# Mutating a nanobody against a bacterial nuclease-domain protein

The target is the bacterial Phage-Barnase-EndoU-ColicinE5/D-RelE like nuclease 3 domain-containing protein.

Target sequence: MENKWIFETVDYKGTPVVLSRDTWHTKAGNDKEGTHPEIRDYLEDVKTTVEAPDLVSRSTRDERSCIFYKLRIGRGVFAGKHLVVVVKYVKETTGLKGYVSTMYISRNVYSKGVQLWPEKKIQTK

Starting nanobody sequence: QVQLVESGGGLVQVGGSLRLSCVVSGSISSIYAMGWYRQAPGKRREMVADIGPLGSTNYAGSVKGRFTISRDNAKKTSYLQMNNVKPEDTGVYYCRLAAGKFYWGQGTQVTVSS

The two are predicted to dock like this:
């Protein structure tokens, strides 16, 4: 029987994060077209974006969710575009755990929420 | 200060078996993910198997059913059991740890002879 998680890893702060097989198939597709079929070849990039993002912001739609970005990760027709991974965090008996809720390729970074990562940048001379 | 040391690589005949080990030394979080990646000559490094902090495992399609990843948390060790190996399994196998950032081992060569 296949594992219900397409991956289980840790985010940039060491919090466990999972991507369910159902969510992956809904977004990337399997036998049917997904809602974000462009992500099909980016599964490893989705995982590494969670593990080591370039930018993380709080979602304005759901205070339990964070938006992870990997900048300019796109290849081929997506060159110069960004990978976006949305993670919803839930308190469970074992501690805080993240669930990837969606992922897609985006031309722009549309973040209105509080920036969580990188932390405040120090300007040096 | 974190180091990953792979062992168990070598020459194996087609259809044979080999077990790789990766020992983590140094101070790390108690919560981490581990994985095995491989790089064949002229190709990019690719994921072979991973195992999450809660024990969930995942495999590349090309190795599913033939390879098994496991971990022993007390020993901070990951294992990759390679069964029914094929010529396309030849390459350098790297252990990877994710714990706030990435750590890589130096790699161990696996060569499948026909």
């Amino acid at each position: 029987m296949e594992n219900k998680w397409i991956f289980e890893t840790v985010d940039y702060k060491g919090t466990p994060v999972v991507l369910s097989r159902d969510t992956w198939h809904t977004k990337a597709g399997n036998d049917k077209e997904g809602t974000h079929p462009e992500i099909r070849d980016y599964l490893e990039d989705v995982k590494t974006t969670v593990e080591a993002p370039d930018l993380v912001s709080r979602s304005t739609r759901d205070e339990r969710s964070c938006i992870f970005y990997k900048l300019r990760i796109g290849r081929g027709v997506f060159a110069g575009k960004h990978l976006v991974v949305v993670v919803k965090y839930v308190k469970e008996t074992t501690g805080l755990k993240g669930y990837v809720s969606t992922m897609y390729i985006s031309r722009n970074v549309y973040s209105k929420g509080v920036q969580l990562w990188p932390e405040k940048k120090i300007q040096t001379k | 200060q974190v180091q990953l040391v792979e062992s168990g690589g070598g020459l194996v005949q087609v259809g044979g078996s080999l077990r790789l080990s990766c020992v983590v030394s140094g101070s790390i979080s108690s919560i981490y993910a581990m994985g095995w990646y491989r790089q064949a000559p002229g190709k990019r490094r690719e994921m072979v198997a991973d195992i999450g902090p809660l024990g969930s495992t995942n495999y590349a399609g090309s190795v599913k059913g033939r390879f098994t990843i496991s971990r022993d948390n007390a020993k901070k060790t990951s294992y990759l059991q390679m069964n029914n190996v094929k010529p396309e399994d030849t390459g350098v196998y790297y252990c990877r740890l994710a714990a706030g950032k990435f750590y890589w081992g130096q790699g161990t060569q696996v060569t499948v002879s026909s």

Every structure and outcome here comes from computational prediction, not from an experiment.

## Alanine 33 to glycine

Following the mutation of alanine 33 to glycine, predicted binding is sharply reduced. Ala33, in the nanobody's CDR1 loop, rests against the target's Thr9, while the variant has no reliable bound structure. Glycine removes a methyl group and loosens the backbone, and either could explain the loss.

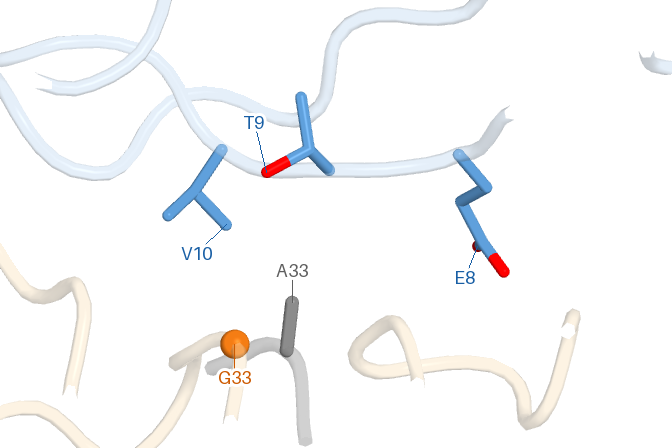
Alanine 33 to glycine near target Glu8, Thr9 and Val10, with the old side chain in gray, the new in orange and target residues in blue. Throughout, dashed lines are the polar contacts of just the one model drawn; the text counts only contacts that most of the models share.

## Glycine 52 to tyrosine and phenylalanine 102 to histidine

The predicted outcome for this pair is a large loss against the parent sequence, the best design so far. Gly52 in CDR2 only grazes target Glu8, while Phe102 in CDR3 lies against target Thr48, Glu51 and Ala52. The variant cannot be placed with confidence. Tyrosine may not fit, or the more polar histidine may pack poorly.

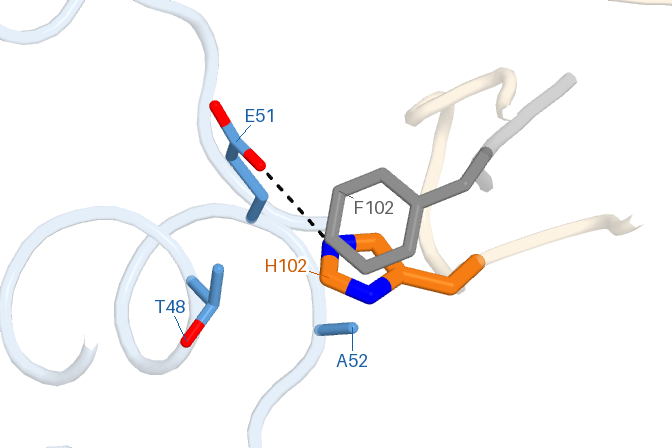
Phenylalanine 102 to histidine beside target Thr48, Glu51 and Ala52.

## Isoleucine 31 to phenylalanine and glycine 52 to valine

In the predictions, these two mutations appear to compromise binding severely. Ile31 in CDR1 contacts target Pro16, and Gly52 sits at the edge of target Glu8. No dependable complex emerges afterwards. This second setback involving Gly52 hints that it has little room for a side chain.

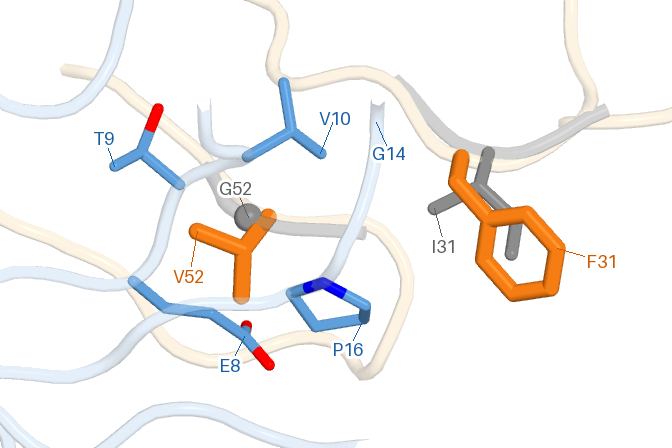
Isoleucine 31 to phenylalanine and glycine 52 to valine, overlaid on the parent's pose near target Glu8 and Pro16.

## Asparagine 58 to tyrosine and glycine 100 to methionine

As modelled, this variant is probably a much worse binder. Asn58 in CDR2 hydrogen bonds to the backbone of target Trp5 and Ile6, while Gly100 in CDR3 brushes target Asp11, Tyr12 and Glu51. The new binding geometry is uncertain. Tyrosine would struggle to reproduce the bonds of a compact amide, though methionine could also be responsible.

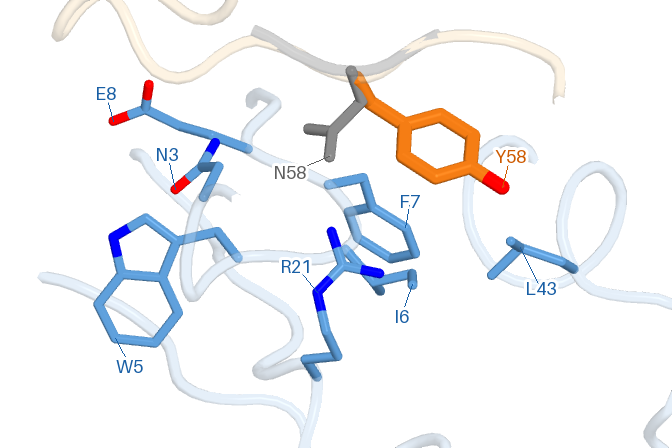
Asparagine 58 to tyrosine, overlaid on the parent's pose near target Asn3, Trp5 and Ile6.

## Isoleucine 31 to phenylalanine

With isoleucine 31 to phenylalanine alone, the prediction is that the nanobody may well bind more tightly. Both side chains meet target Pro16, so no new partner explains the gain, but aromatic rings often stack well against proline. The result also points to valine as the problem in the earlier pairing. This variant becomes the parent sequence.

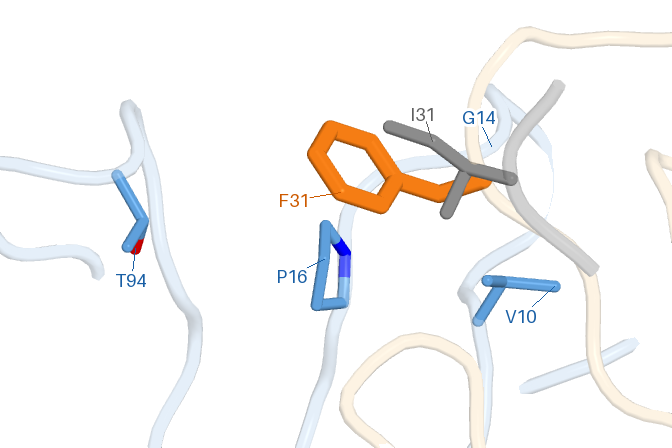
Isoleucine 31 to phenylalanine beside target Val10, Gly14, Pro16 and Thr94.

## Alanine 98 to tryptophan

Predicted affinity falls far below that of the new parent sequence after changing alanine 98 to tryptophan. Ala98 in CDR3 nestles against Glu51 on a target helix, and the variant finds no convincing fit. A site suited to a methyl group probably cannot hold an indole ring.

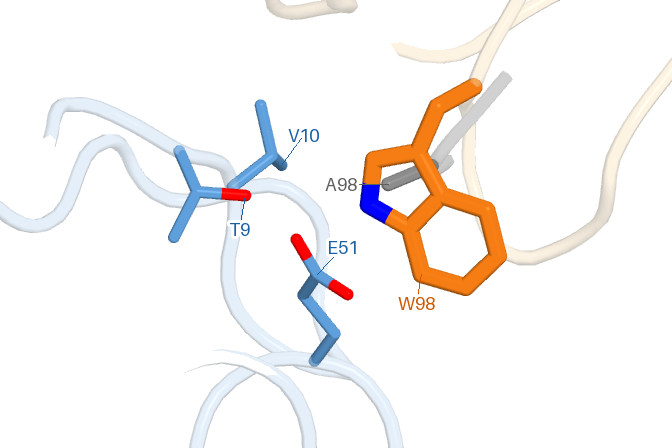
Alanine 98 to tryptophan beside target Thr9, Val10 and Glu51.

## Asparagine 58 to valine and glycine 100 to tryptophan

Following these mutations, computed binding is greatly reduced. In the current parent, Asn58 hydrogen bonds to the target's Asn3 and Ile6 backbone, and Gly100 still makes only glancing contact. The variant's placement is unresolved. Valine's side chain cannot form hydrogen bonds and tryptophan adds considerable bulk, so both are suspects.

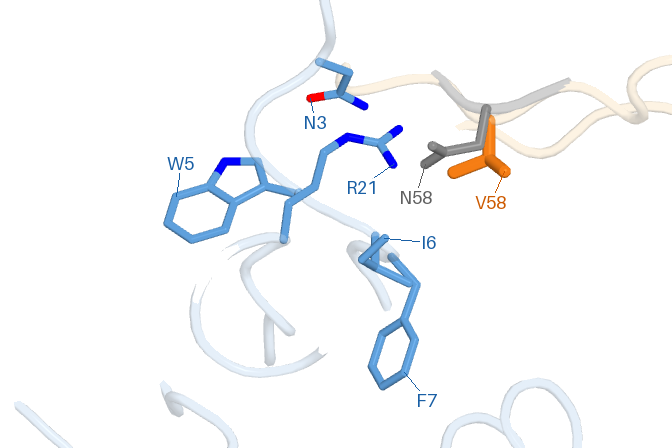
Asparagine 58 to valine, overlaid on the parent's pose near target Asn3, Trp5 and Ile6.

## Phenylalanine 31 to serine and glycine 100 to arginine

The modelled outcome for this pair, compared with the parent sequence, is a heavy loss. Where Phe31 lay against target Pro16, the small, polar Ser31 hardly reaches it. Arg100 finds a contact with target Lys13, but the nanobody shifts. Its Asn58 loses the bond to the target's Ile6 backbone, and its Ala98 and Phe102 come away from target Glu51 and Thr48 respectively. The new contact seems poor compensation.

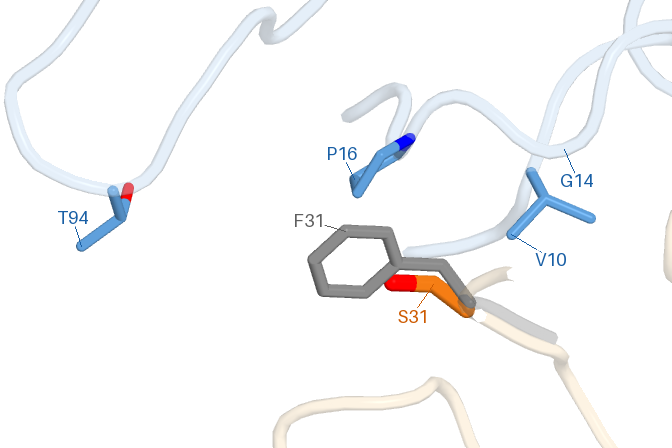
Phenylalanine 31 to serine beside target Val10, Gly14 and Pro16.

## Proline 53 to isoleucine and leucine 54 to aspartate

Computationally, these CDR2 mutations appear to weaken binding drastically. Pro53 fits against target Glu8, Thr9, Val10 and Pro16, while Leu54 leans on target Glu8 and makes a backbone hydrogen bond to it. The variant yields no trustworthy complex. Losing proline may relax the loop, and aspartate may repel the glutamate.

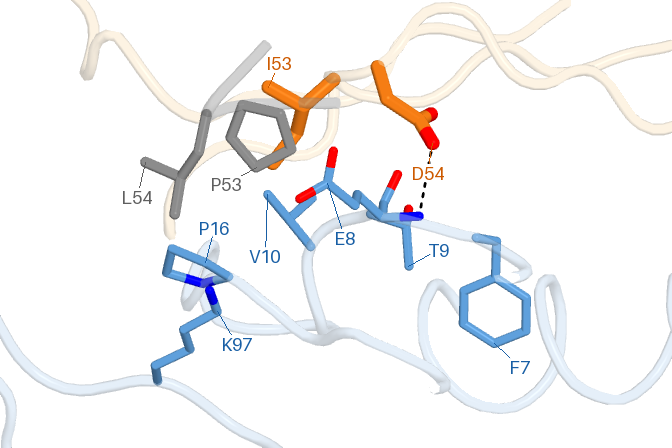
Proline 53 to isoleucine and leucine 54 to aspartate beside target Glu8, Thr9, Val10 and Pro16.

## Proline 53 to lysine and arginine 96 to lysine

By prediction, the double lysine variant is probably a far poorer binder. Besides Pro53, it replaces Arg96 in CDR3, which forms a salt bridge with target Glu51 while lying near the like-charged target Lys47. The new contacts cannot be read reliably. Lys96 keeps the charge but may miss arginine's geometry, and Lys53 may spoil proline's compact fit.

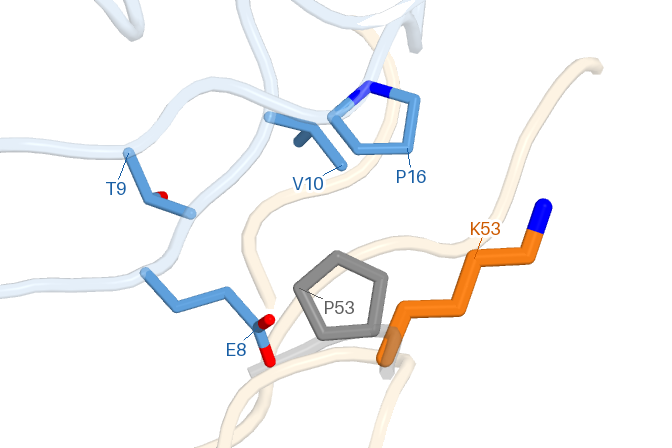
Proline 53 to lysine, overlaid on the parent's pose near target Glu8, Thr9, Val10 and Pro16.

## Glycine 52 to glutamine and leucine 54 to tryptophan

With these mutations, the modelled nanobody may well bind much less tightly. Both original residues border target Glu8, Gly52 faintly and Leu54 closely. No clear docking arrangement remains. Enlarging either residue could crowd CDR2 away from that target strand.

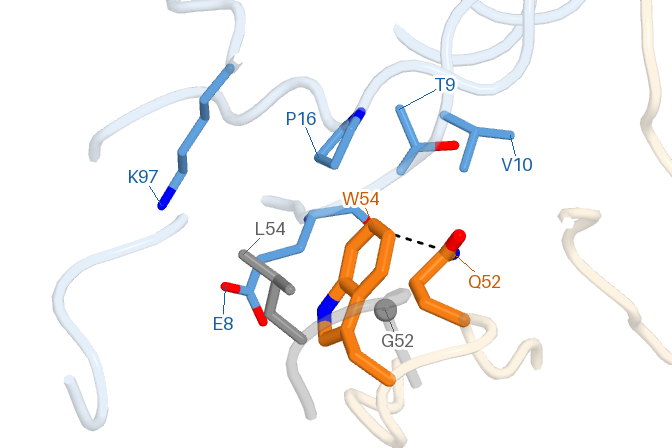
Glycine 52 to glutamine and leucine 54 to tryptophan beside target Glu8, Pro16 and Lys97.

## Serine 29 to glycine and asparagine 58 to valine

Expected affinity decreases steeply with this pair, relative to the parent sequence. Ser29 in CDR1 only skims target Gly14, whereas Asn58 bonds to target Asn3 and Ile6. The variant has no well-defined bound position. Losing the amide seems the likelier cause, although glycine could also unsettle CDR1.

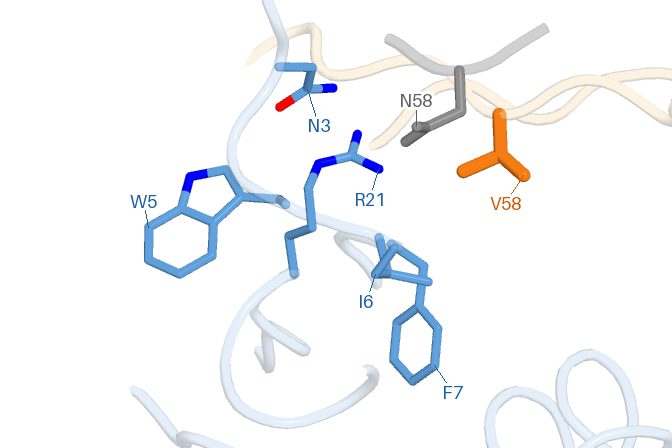
Asparagine 58 to valine beside target Asn3, Trp5, Ile6 and Arg21.

## Phenylalanine 102 to tyrosine

Following the mutation of phenylalanine 102 to tyrosine, predicted binding is reduced. The residue still lies against target Glu51 and Ala52 and gains a hydrogen bond to Glu51, but it gives up its packing with target Thr48. That packing may be worth more than the new bond, which has to compete with water.

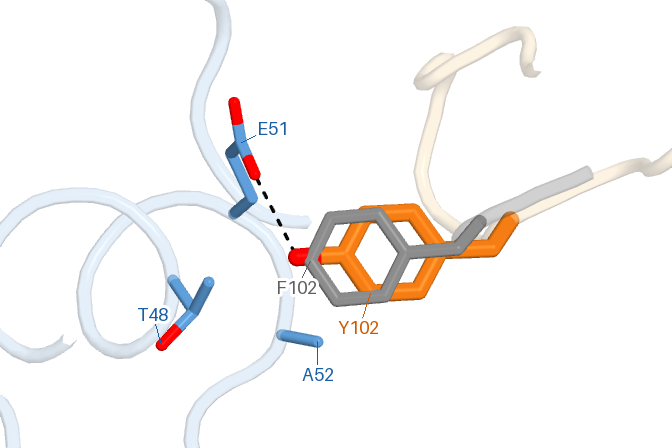
Phenylalanine 102 to tyrosine beside target Thr48, Glu51 and Ala52.

## Serine 56 to tyrosine and arginine 96 to glutamate

The computed outcome for these mutations is a large loss against the parent sequence. Ser56 in CDR2 touches target Glu8 and makes a backbone hydrogen bond to it, while Arg96 pairs with target Glu51. The variant's structure is too uncertain to interpret, but reversing the charge plausibly turns that salt bridge into repulsion.

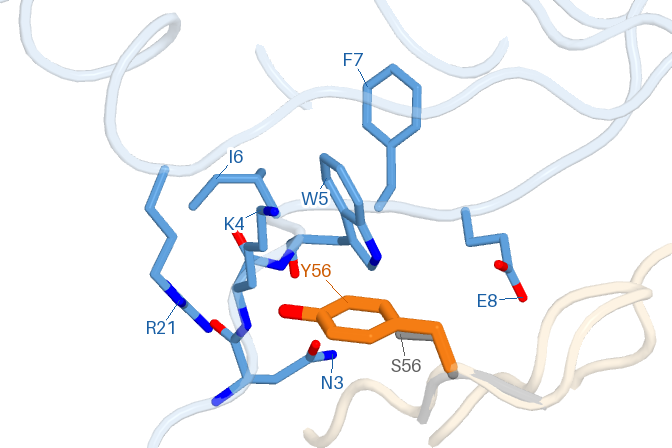
Serine 56 to tyrosine, overlaid on the parent's pose near target Asn3, Trp5 and Glu8.

## Serine 56 to alanine and glycine 100 to tyrosine

In the calculations, this pair appears to compromise binding badly. Ala56 keeps serine's packing and backbone bond with target Glu8, and Tyr100 rests on target Lys13 in place of glycine's faint contacts. These contacts do not explain the loss.

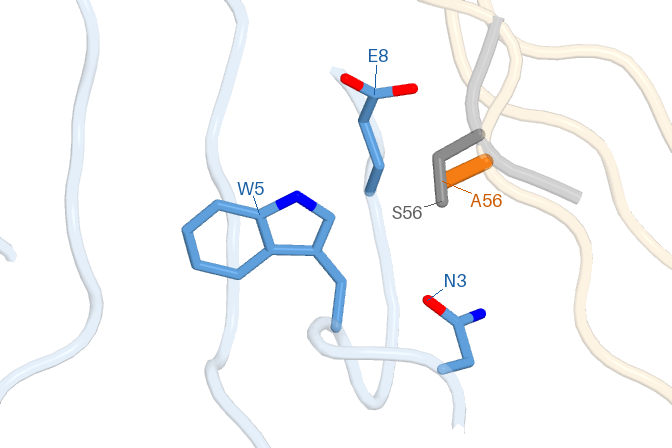
Serine 56 to alanine beside target Asn3, Trp5 and Glu8.

## Serine 56 to tyrosine

On its own, serine 56 to tyrosine probably makes a worse binder, according to the prediction. Tyr56 retains the contacts with target Glu8 and adds packing against target Trp5, while the nanobody's Tyr37 gains a hydrogen bond to target Lys47. Nothing here accounts for the decline. It is milder than when arginine 96 to glutamate comes with it, suggesting that the charge reversal does harm of its own.

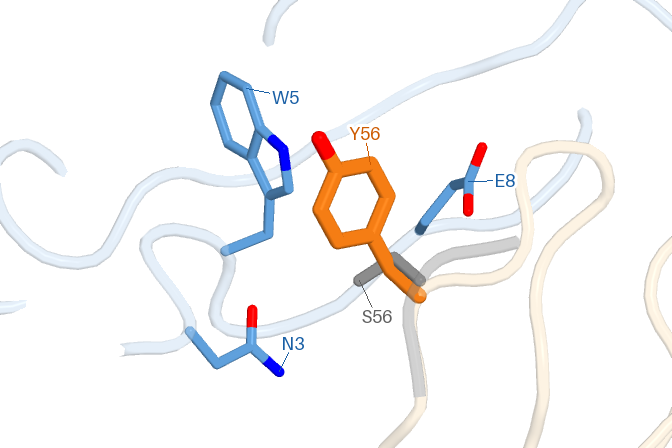
Serine 56 to tyrosine beside target Asn3, Trp5 and Glu8.

## Tyrosine 32 to arginine and aspartate 50 to tyrosine

With these mutations, the nanobody is expected to bind far more weakly. Tyr32 in CDR1 scarcely meets target Val10, but Asp50 in CDR2 forms a salt bridge with target Lys47. The variant settles into no credible complex. Neutral tyrosine cannot replace that charge pair, though the arginine may contribute too.

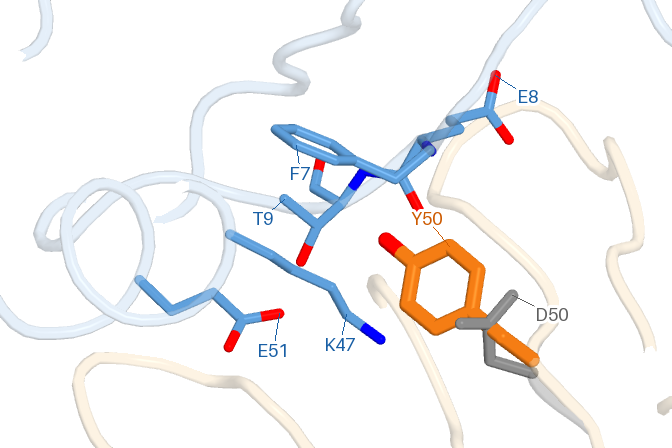
Aspartate 50 to tyrosine, overlaid on the parent's pose near target Phe7, Thr9 and Lys47.

## Glycine 55 to asparagine and threonine 57 to methionine

Predicted affinity increases over the parent sequence following these CDR2 mutations. Asn55 and Met57 keep their predecessors' backbone hydrogen bonds, to target Glu8 and Asn3 respectively. The gains lie elsewhere: the nanobody's Tyr37 hydrogen bonds to target Lys47, and its Asn58 to target Arg21 and the backbone of target Trp5. The pair may subtly reseat the loop, but neither mutation can be credited alone. Both are carried forward.

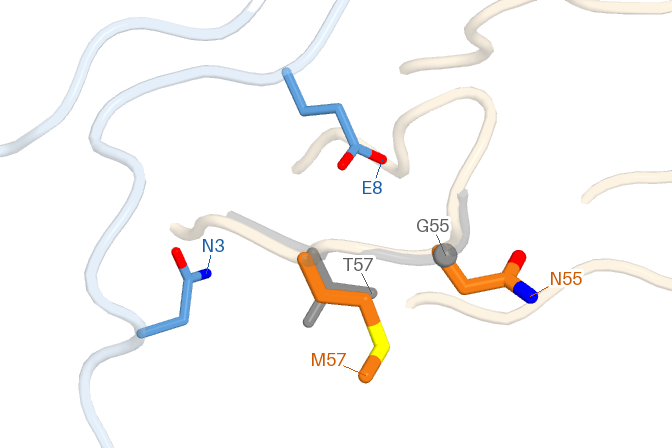
Glycine 55 to asparagine and threonine 57 to methionine beside target Asn3 and Glu8.

## What this target wants from a binder

The best design combines isoleucine 31 to phenylalanine, glycine 55 to asparagine and threonine 57 to methionine. It is predicted to bind far better than the starting nanobody, with a confidently modelled interface.

Final sequence: QVQLVESGGGLVQVGGSLRLSCVVSGSISSFYAMGWYRQAPGKRREMVADIGPLNSMNYAGSVKGRFTISRDNAKKTSYLQMNNVKPEDTGVYYCRLAAGKFYWGQGTQVTVSS

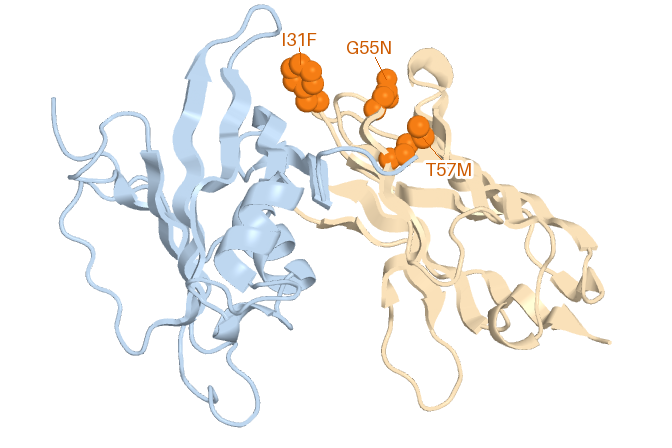
The final complex, with the target in pale blue, the nanobody in pale orange and side chains that differ from the start as orange spheres.

Along the target's strands, the predictions favor an aromatic Phe31 against target Pro16, Ala33 against target Thr9, and Pro53 spanning target Glu8 to Val10. Nanobody residues 54 to 57 hold target Glu8 and Asn3 through backbone hydrogen bonds, with Asn55 and Met57 favored as a pair and the polar Asn58 bonding beside them.

On the target's helix, they favor complementary charges: Asp50 for target Lys47 and Arg96 for target Glu51. The nanobody's framework Tyr37 bonds to target Glu44 and Lys47, while its small Ala98 and nonpolar Phe102 supply packing.

The clearest things to avoid in the nanobody are glycine at 33, tryptophan at 98, and tyrosine at 56 or 102, each predicted to weaken binding by itself. Every variant replacing Gly52, Pro53, Leu54, Asn58, Arg96 or Gly100 also fares much worse, though always with a second mutation present. On that less direct evidence, the predictions favor keeping those residues, including both glycines.